Engineer: The target is a DUF2017 domain-containing protein from Opitutae.

Target sequence: MREVALPLLDDVLRELSGQDSPDERRYLPPPDDPELRETWIENLREDHHSDLAASRRLVQDPSLGTDEPLSIEPEAAESALRGLTAARLRLRELHLVDMTDSSLEEGDFEFEKLNSREQQGYLAYALAAALQENLVLLLGP

Starting antibody Fv, numbered sequentially along each chain: VH: EVQLVESGGGLVQPGGSLRLSCAASGFHILLDQMHWVRQAPGKGLEWVAVIDALYNSTAYADSVKGRFTISADTSKNTAYLQMNSLRAEDTAVYYCARNSADILRTLDYWGQGTLVTVSS VL: DIQMTQSPSSLSASVGDRVTITCRASQDIYKLLAWYQQKPGKAPKLLIYSASKLQSGVPSRFSGSGSGTDFTLTISSLQPEDFATYYCQQSDDYPLTFGQGTKVEIK

Predicted structure:
């Protein structure tokens, strides 16, 4: 499972990192003030790149797949959470286009009936979600 | 099982303040967007506010900008709506609702609502 | 702001009837439209998102179609539990906006 899911997830993160800007439709609206809008856009681009870098460092961490606890700073964990969200959404576009969000969240589908592309995409999606769950627990109260 | 439970509604005079709470379970509000939507008696649905705690960003309907503040305490898995300078037209049932980060701006789970009455 | 106009504002139908509710957006919203059901005294419930995708646990008699500005919710065979008010909501841009609602009454 990890032999297919982890490389695919890293490939998606690499593809996203090559883009100059994120999909703005995923974010809350920019400020109406033109000066604040320009600052908002620049911050969005900087956050996009740093978030994906944090996610790739996590995915490439050799402790994944071992019993060793994951060690990560809180700010880096938040950045990785954002990058993993972007990766989950991209996987949905590329590999899971015919599946509903509720079926993915609730597991209301038959994995064996998915084609190979969908099976690999789902495993990478599930891995990203599992990493996010672990990061949320680490951030705790 | 995703659940949202609103609290904090009640009767308040015009110009007063009230804070609503939305306790979430079955998911982490850090990973999803949390919304407030209101419904005046006998009327339709009006979107009020959204918070994305992971991106530390918010947005508001024009009718409430400057008076209402949405916030989140991720350690309590709870969203809040601070309502100041209340007016009679703010009288409504206030729902909190979740938007999964996986879908665009769609409210897949709703609480049962809490009534706010603004009356002199 | 994107205005959403529903039609009709109310209708009466018999159990087993095919019911169609329409929703028009003031601008092209592609397929970014959701449908909600609200029963008296209850919170809204998501039925359909992205114009045509059925939320988990929603009966298959509910379906959605449309793209651009014109959208339709269809109930293929109306059941007694479908007595409710139905709202469309555009999910294309903030502020999120709802149609005024369509009340479905059972004869």
């Amino acid at each position: 499972m990890r032999e297919v899911a982890l490389p695919l997830l890293d490939d998606v993160l690499r593809e996203l990192s090559g883009q100059d800007s994120p999909d703005e439709r995923r974010y809350l609206p920019p400020p109406d003030d033109p000066e604040l809008r320009e600052t908002w856009i620049e911050n969005l681009r900087e956050d996009h790149h740093s978030d994906l870098a944090a996610s790739r460092r996590l995915v490439q961490d050799p402790s994944l797949g071992t019993d060793e606890p994951l060690s990560i700073e809180p700010e880096a964990a938040e950045s990785a959470l954002r990058g993993l969200t972007a990766a989950r959404l991209r996987l949905r576009e590329l590999h899971l286009v015919d599946m509903t969000d509720s079926s993915l969240e609730e597991g209301d589908f038959e994995f064996e009936k998915l084609n190979s592309r969908e099976q690999q995409g789902y495993l990478a999606y599930a891995l990203a979600a599992a990493l996010q769950e672990n990061l949320v627990l680490l951030l705790g109260p | 099982e995703v659940q949202l439970v609103e609290s904090g509604g009640g009767l308040v005079q015009p110009g007063g303040s009230l804070r609503l709470s939305c306790a979430a379970s079955g998911f982490h509000i850090l990973l999803d967007q949390m919304h407030w939507v209101r419904q005046a008696p006998g009327k339709g649905l009006e979107w009020v506010a959204v918070i994305d705690a992971l991106y530390n960003s918010t947005a508001y309907a024009d009718s409430v900008k400057g008076r209402f503040t949405i916030s989140a305490d991720t350690s309590k898995n709870t969203a809040y709506l601070q309502m100041n300078s209340l007016r009679a037209e703010d009288t409504a049932v206030y729902y909190c609702a979740r938007n999964s980060a996986d879908i665009l701006r769609t409210l897949d789970y709703w609480g049962q609502g809490t009534l706010v009455t603004v009356s002199s | 702001d994107i205005q959403m106009t529903q039609s009709p504002s109310s209708l009466s139908a018999s159990v087993g009837d095919r019911v169609t509710i329409t929703c028009r957006a003031s601008q092209d919203i592609y397929k970014l439209l959701a449908w909600y059901q609200q029963k008296p005294g209850k919170a809204p419930k998501l039925l359909i998102y992205s114009a045509s995708k059925l939320q988990s646990g929603v009966p298959s008699r509910f379906s959605g179609s449309g793209s651009g500005t014109d959208f339709t919710l269809t109930i293929s065979s109306l059941q007694p539990e479908d007595f409710a008010t139905y709202y469309c909501q555009q999910s294309d841009d903030y502020p999120l906006t709802f149609g005024q609602g369509t009340k479905v009454e059972i004869k």

Analyst: All structures and binding effects here are computed predictions, not laboratory measurements.

Engineer: What does heavy valine 50 to tryptophan do? The valine rests against target Leu28.

Analyst: Predicted binding is far weaker, and no reliable pose emerges. The indole is probably too bulky for this spot.

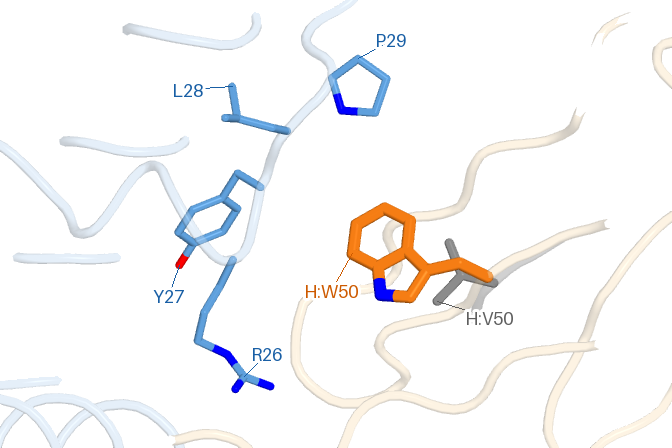
Heavy valine 50 (gray) to tryptophan (orange), with target Tyr27, Leu28 and Pro29 (blue). Only one of the repeated predictions is pictured each time, with dashes for its possible hydrogen bonds; the text goes by what most predictions agree on, which may be fewer bonds.

Engineer: And heavy leucine 31 to isoleucine with tyrosine 55 to valine? The leucine touches target Leu81, Gln132 and Val136, the tyrosine Tyr27 and Arg82.

Analyst: That variant ranks far worse and cannot be placed confidently. Either beta-branched replacement might spoil the packing.

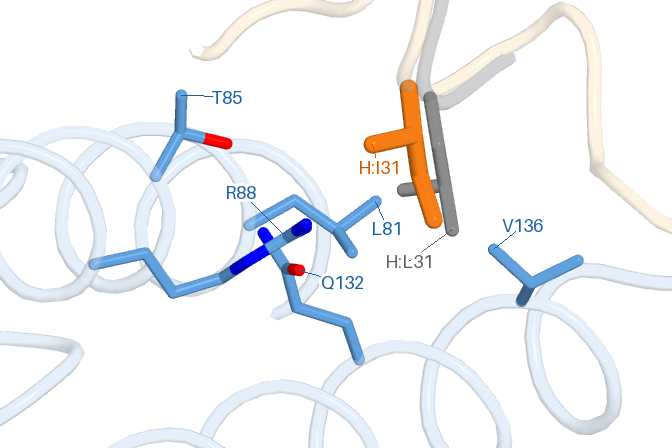
Heavy leucine 31 to isoleucine, with target Leu81, Gln132 and Val136.

Engineer: What about heavy leucine 30 to lysine and aspartate 102 to serine? They contact target Leu81 and Asp101, respectively.

Analyst: The calculation favors the pair, which becomes the parent sequence. Lys30 keeps the Leu81 contact and adds a salt bridge to target Glu78. The serine makes only glancing contacts, but probably relieves repulsion between the two aspartates.

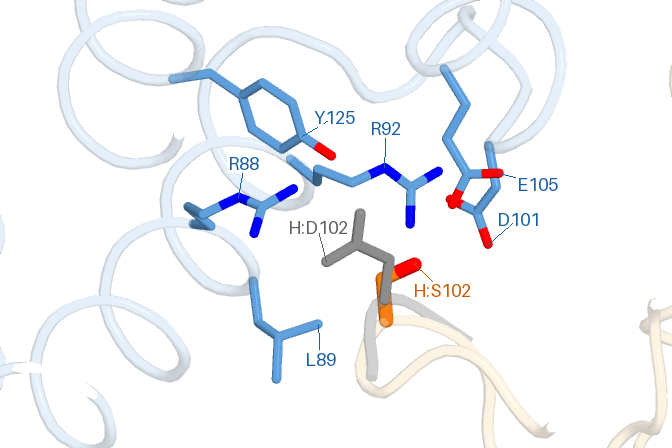
Heavy aspartate 102 to serine, with target Leu89, Arg92 and Asp101.

Engineer: Heavy His28 hydrogen-bonds to target Glu133 and touches Val136, while heavy Arg98 pairs with target Glu105. What of histidine 28 to leucine with arginine 98 to glutamate?

Analyst: Predicted binding is weaker. Leucine retains the packing without the hydrogen bond, and glutamate loses the salt bridge. Both acidic target residues probably prefer their earlier partners.

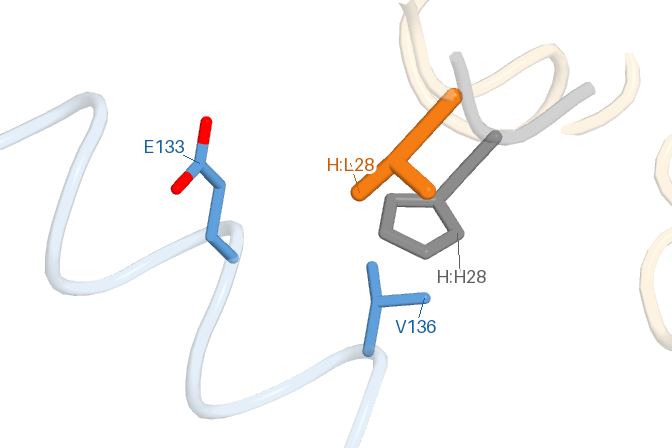
Heavy histidine 28 to leucine, with target Glu133 and Val136.

Engineer: How about heavy leucine 31 to tryptophan, against target Leu81 and Val136, plus heavy leucine 104 to isoleucine, against target Arg25 and Arg26?

Analyst: The calculation strongly disfavors it and finds no dependable pose. Crowding by tryptophan is plausible, though isoleucine may contribute.

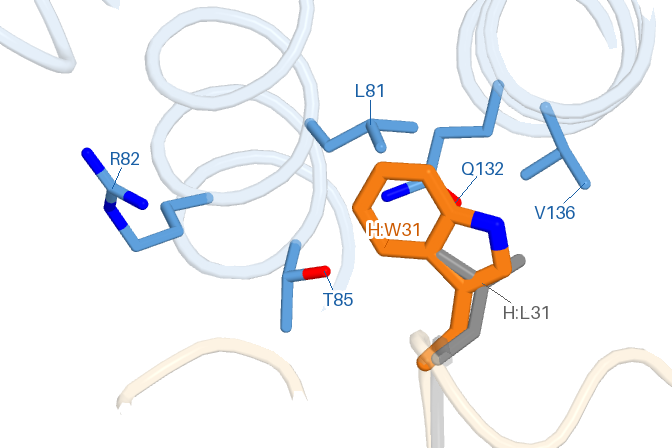
Heavy leucine 31 to tryptophan, laid onto the parent's pose, with target Leu81, Gln132 and Val136.

Engineer: And heavy valine 50 to phenylalanine with tyrosine 55 to lysine, where the parent touches target Leu28, Tyr27 and Arg82?

Analyst: It ranks far worse, with the pose unresolved. That fits limited room at position 50, although the lysine's effect cannot be separated.

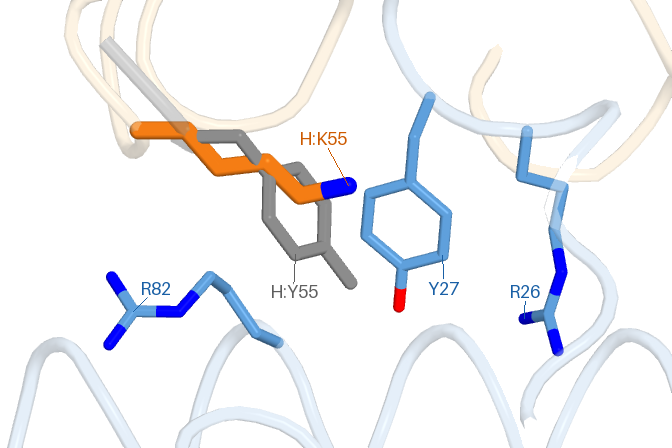
Heavy tyrosine 55 to lysine, with target Arg26, Tyr27 and Arg82.

Engineer: What does heavy histidine 28 to tyrosine do alone, at the contact with target Glu133 and Val136?

Analyst: Predicted binding is stronger, and the parent sequence takes it. Tyrosine preserves both the packing and the Glu133 hydrogen bond, perhaps with a better fit. Elsewhere, heavy Ser102 gains a hydrogen bond to target Asp101.

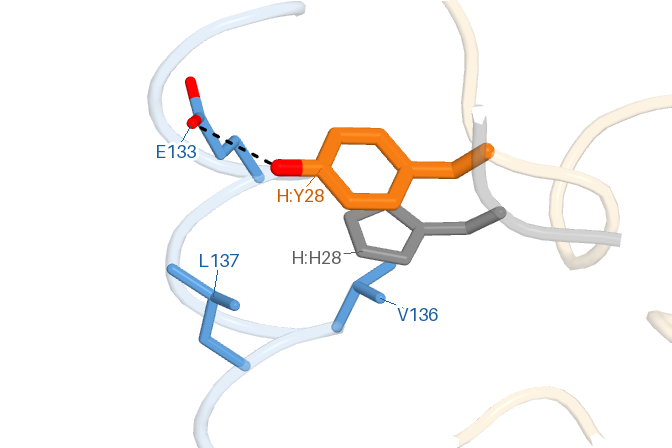
Heavy histidine 28 to tyrosine, with target Glu133, Val136 and Leu137.

Engineer: Take heavy tyrosine 55 to arginine with alanine 101 to glutamate. The tyrosine hydrogen-bonds to target Tyr27 and touches Arg82, and the alanine's backbone bonds to target Arg26.

Analyst: This ranks far better and becomes the parent sequence. Arg55 lies against target Arg26 and Tyr27, bonding to the Arg26 backbone. Glu101 keeps alanine's bond and reaches target Thr85. An acid may suit this arginine-rich surface, but neither substitution can be credited alone.

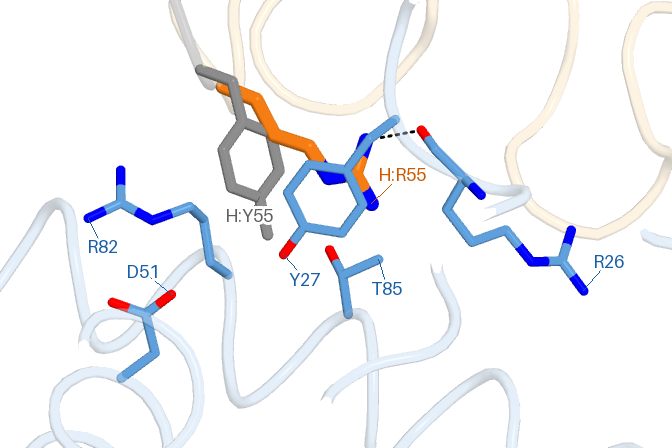
Heavy tyrosine 55 to arginine, with target Arg26, Tyr27 and Arg82.

Engineer: Heavy Ser57 touches target Leu28, and heavy Ser100 hydrogen-bonds to target Asp101. What about serine 57 to glutamine and serine 100 to methionine?

Analyst: The ranking hardly moves, so the parent stays. Glutamine bonds to the Leu28 backbone, while methionine loses serine's bond and lies against target Asp101 and Glu105. Gains and losses may cancel.

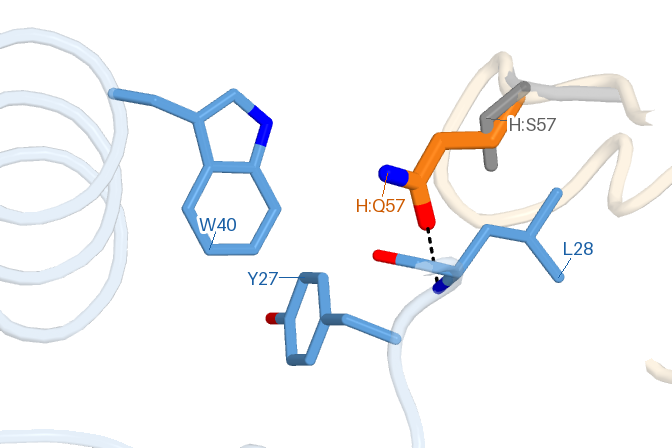
Heavy serine 57 to glutamine, with target Tyr27, Leu28 and Trp40.

Engineer: And heavy aspartate 32 to arginine with light leucine 32 to tyrosine? The aspartate sits near target Glu105, and the leucine has no consistent contact.

Analyst: The variant is favored by the calculation, and both carry forward. Arginine only grazes Glu105, so it probably just removes repulsion. Light Tyr32 hydrogen-bonds to target Arg25, and heavy Glu101 gains a salt bridge to target Arg88, although heavy Arg55 releases target Arg26.

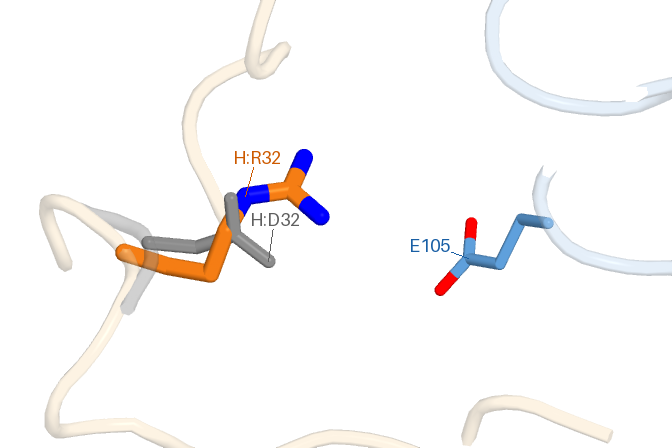
Heavy aspartate 32 to arginine, with target Glu105.

Engineer: What of heavy phenylalanine 27 to methionine with serine 102 to asparagine? The ring skims target Glu105, and the serine hydrogen-bonds to target Arg26, Arg92 and Asp101.

Analyst: Predicted binding is about the same, and neither is kept. Methionine makes no lasting contact, and asparagine retains only the Arg26 hydrogen bond. New salt bridges from heavy Arg32 to target Asp101 and Glu105 may compensate.

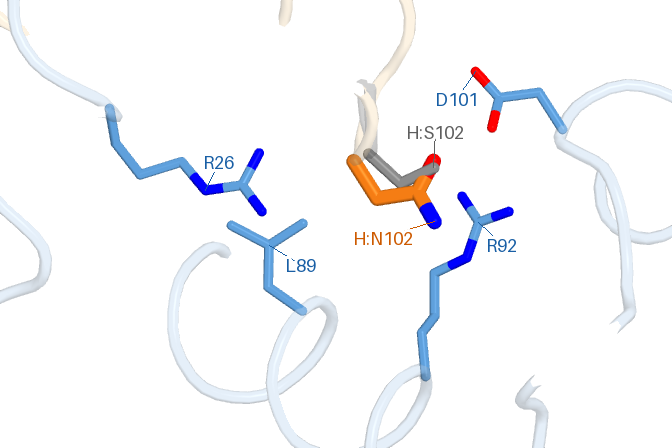
Heavy serine 102 to asparagine, with target Arg26, Arg92 and Asp101.

Engineer: How about heavy glycine 26 to methionine and arginine 32 to histidine? Both originals just brush target Glu105.

Analyst: It ranks about level with the parent, which stays. Methionine finds no partner and histidine still brushes Glu105, suggesting position 32 need not be positively charged.

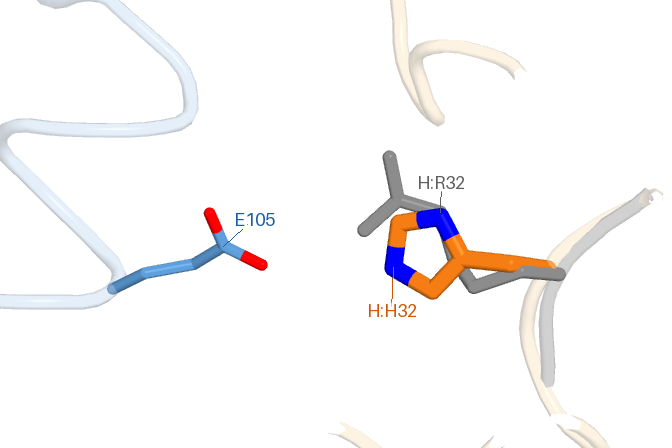
Heavy arginine 32 to histidine, with target Glu105.

Engineer: And heavy leucine 31 to tyrosine, on target Leu81, Gln132 and Val136, with heavy serine 102 to glycine, where the hydroxyl bonds to target Arg92 and Asp101?

Analyst: Predicted binding is much weaker. The pose shifts, tyrosine loses Gln132, glycine makes no hydrogen bonds to the target, and heavy Tyr28 leaves target Glu133. Extra bulk, the missing hydroxyl or both could be responsible.

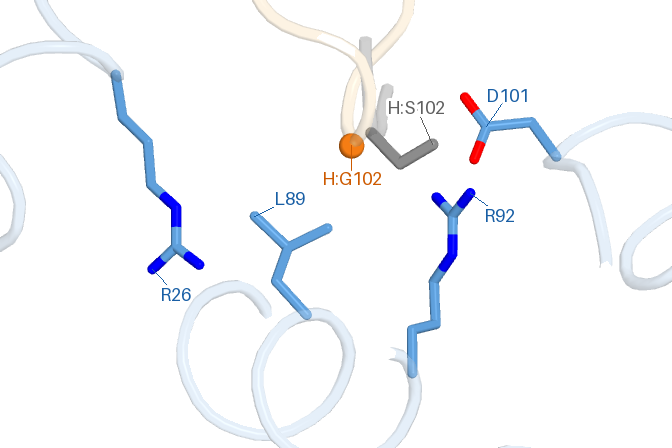
Heavy serine 102 to glycine, with target Leu89, Arg92 and Asp101.

Engineer: What about heavy glycine 26 to aspartate, near target Glu105, with heavy leucine 104 to histidine, against target Arg25 and Arg26?

Analyst: The calculation disfavors it. Neither new residue holds a contact, and heavy Ser102 loses its backbone bonds. Leucine's packing may help seat that loop.

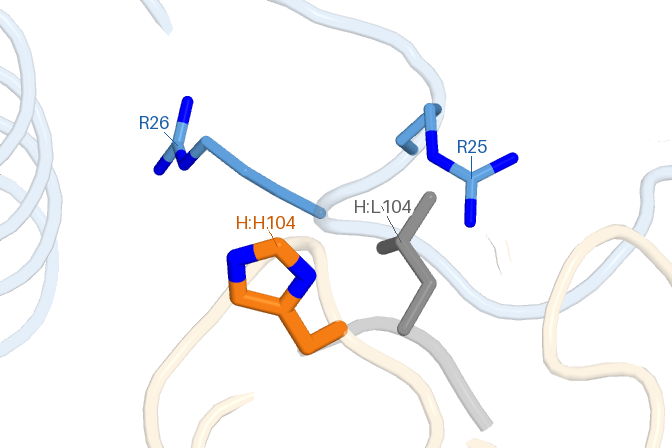
Heavy leucine 104 to histidine, with target Arg25 and Arg26.

Engineer: And heavy arginine 55 to alanine with serine 57 to arginine? They touch target Tyr27 and Leu28, respectively.

Analyst: That ranks far worse. Arg57 still meets Leu28, but alanine loses Tyr27, and heavy Leu54 leaves target Thr85. Position 55 probably needs more reach.

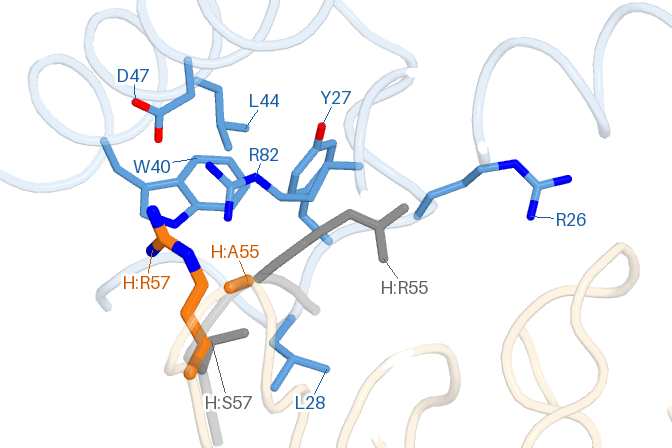
Heavy arginine 55 to alanine and serine 57 to arginine, with target Tyr27 and Leu28.

Engineer: Which design is best overall?

Analyst: The one carrying heavy Tyr28, Lys30, Arg32, Arg55, Glu101 and Ser102 with light Tyr32. It ranks far better than the start, with a confidently predicted interface.

Its sequence: VH: EVQLVESGGGLVQPGGSLRLSCAASGFYIKLRQMHWVRQAPGKGLEWVAVIDALRNSTAYADSVKGRFTISADTSKNTAYLQMNSLRAEDTAVYYCARNSESILRTLDYWGQGTLVTVSS VL: DIQMTQSPSSLSASVGDRVTITCRASQDIYKYLAWYQQKPGKAPKLLIYSASKLQSGVPSRFSGSGSGTDFTLTISSLQPEDFATYYCQQSDDYPLTFGQGTKVEIK

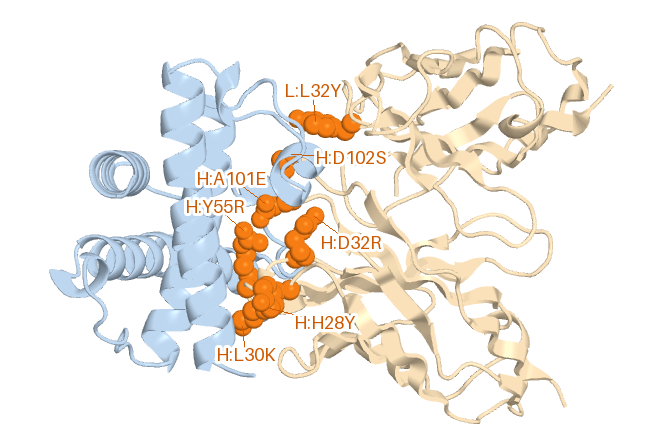
The final complex, with the target pale blue, the binder pale orange and substituted side chains as orange spheres.

Engineer: What does this target want from a binder?

Analyst: On the heavy chain, the predictions favor a hydrogen-bonding aromatic at 28 for target Glu133, and positive charges at 30 and 98 for target Glu78 and Glu105. They favor leucines at 31 and 54 around target Leu81, another at 104 against target Arg25 and Arg26, and a compact valine at 50 on target Leu28.

Paired substitutions also support heavy Arg55 on target Tyr27, heavy Glu101 by target Arg88, heavy Ser102 between target Arg92 and Asp101, and light Tyr32 at target Arg25. With the same caution about pairs, the predictions argue against large rings at heavy 31 or 50, short side chains at heavy 55, and acids at heavy 32, 98 or 102, which face the target's own acids.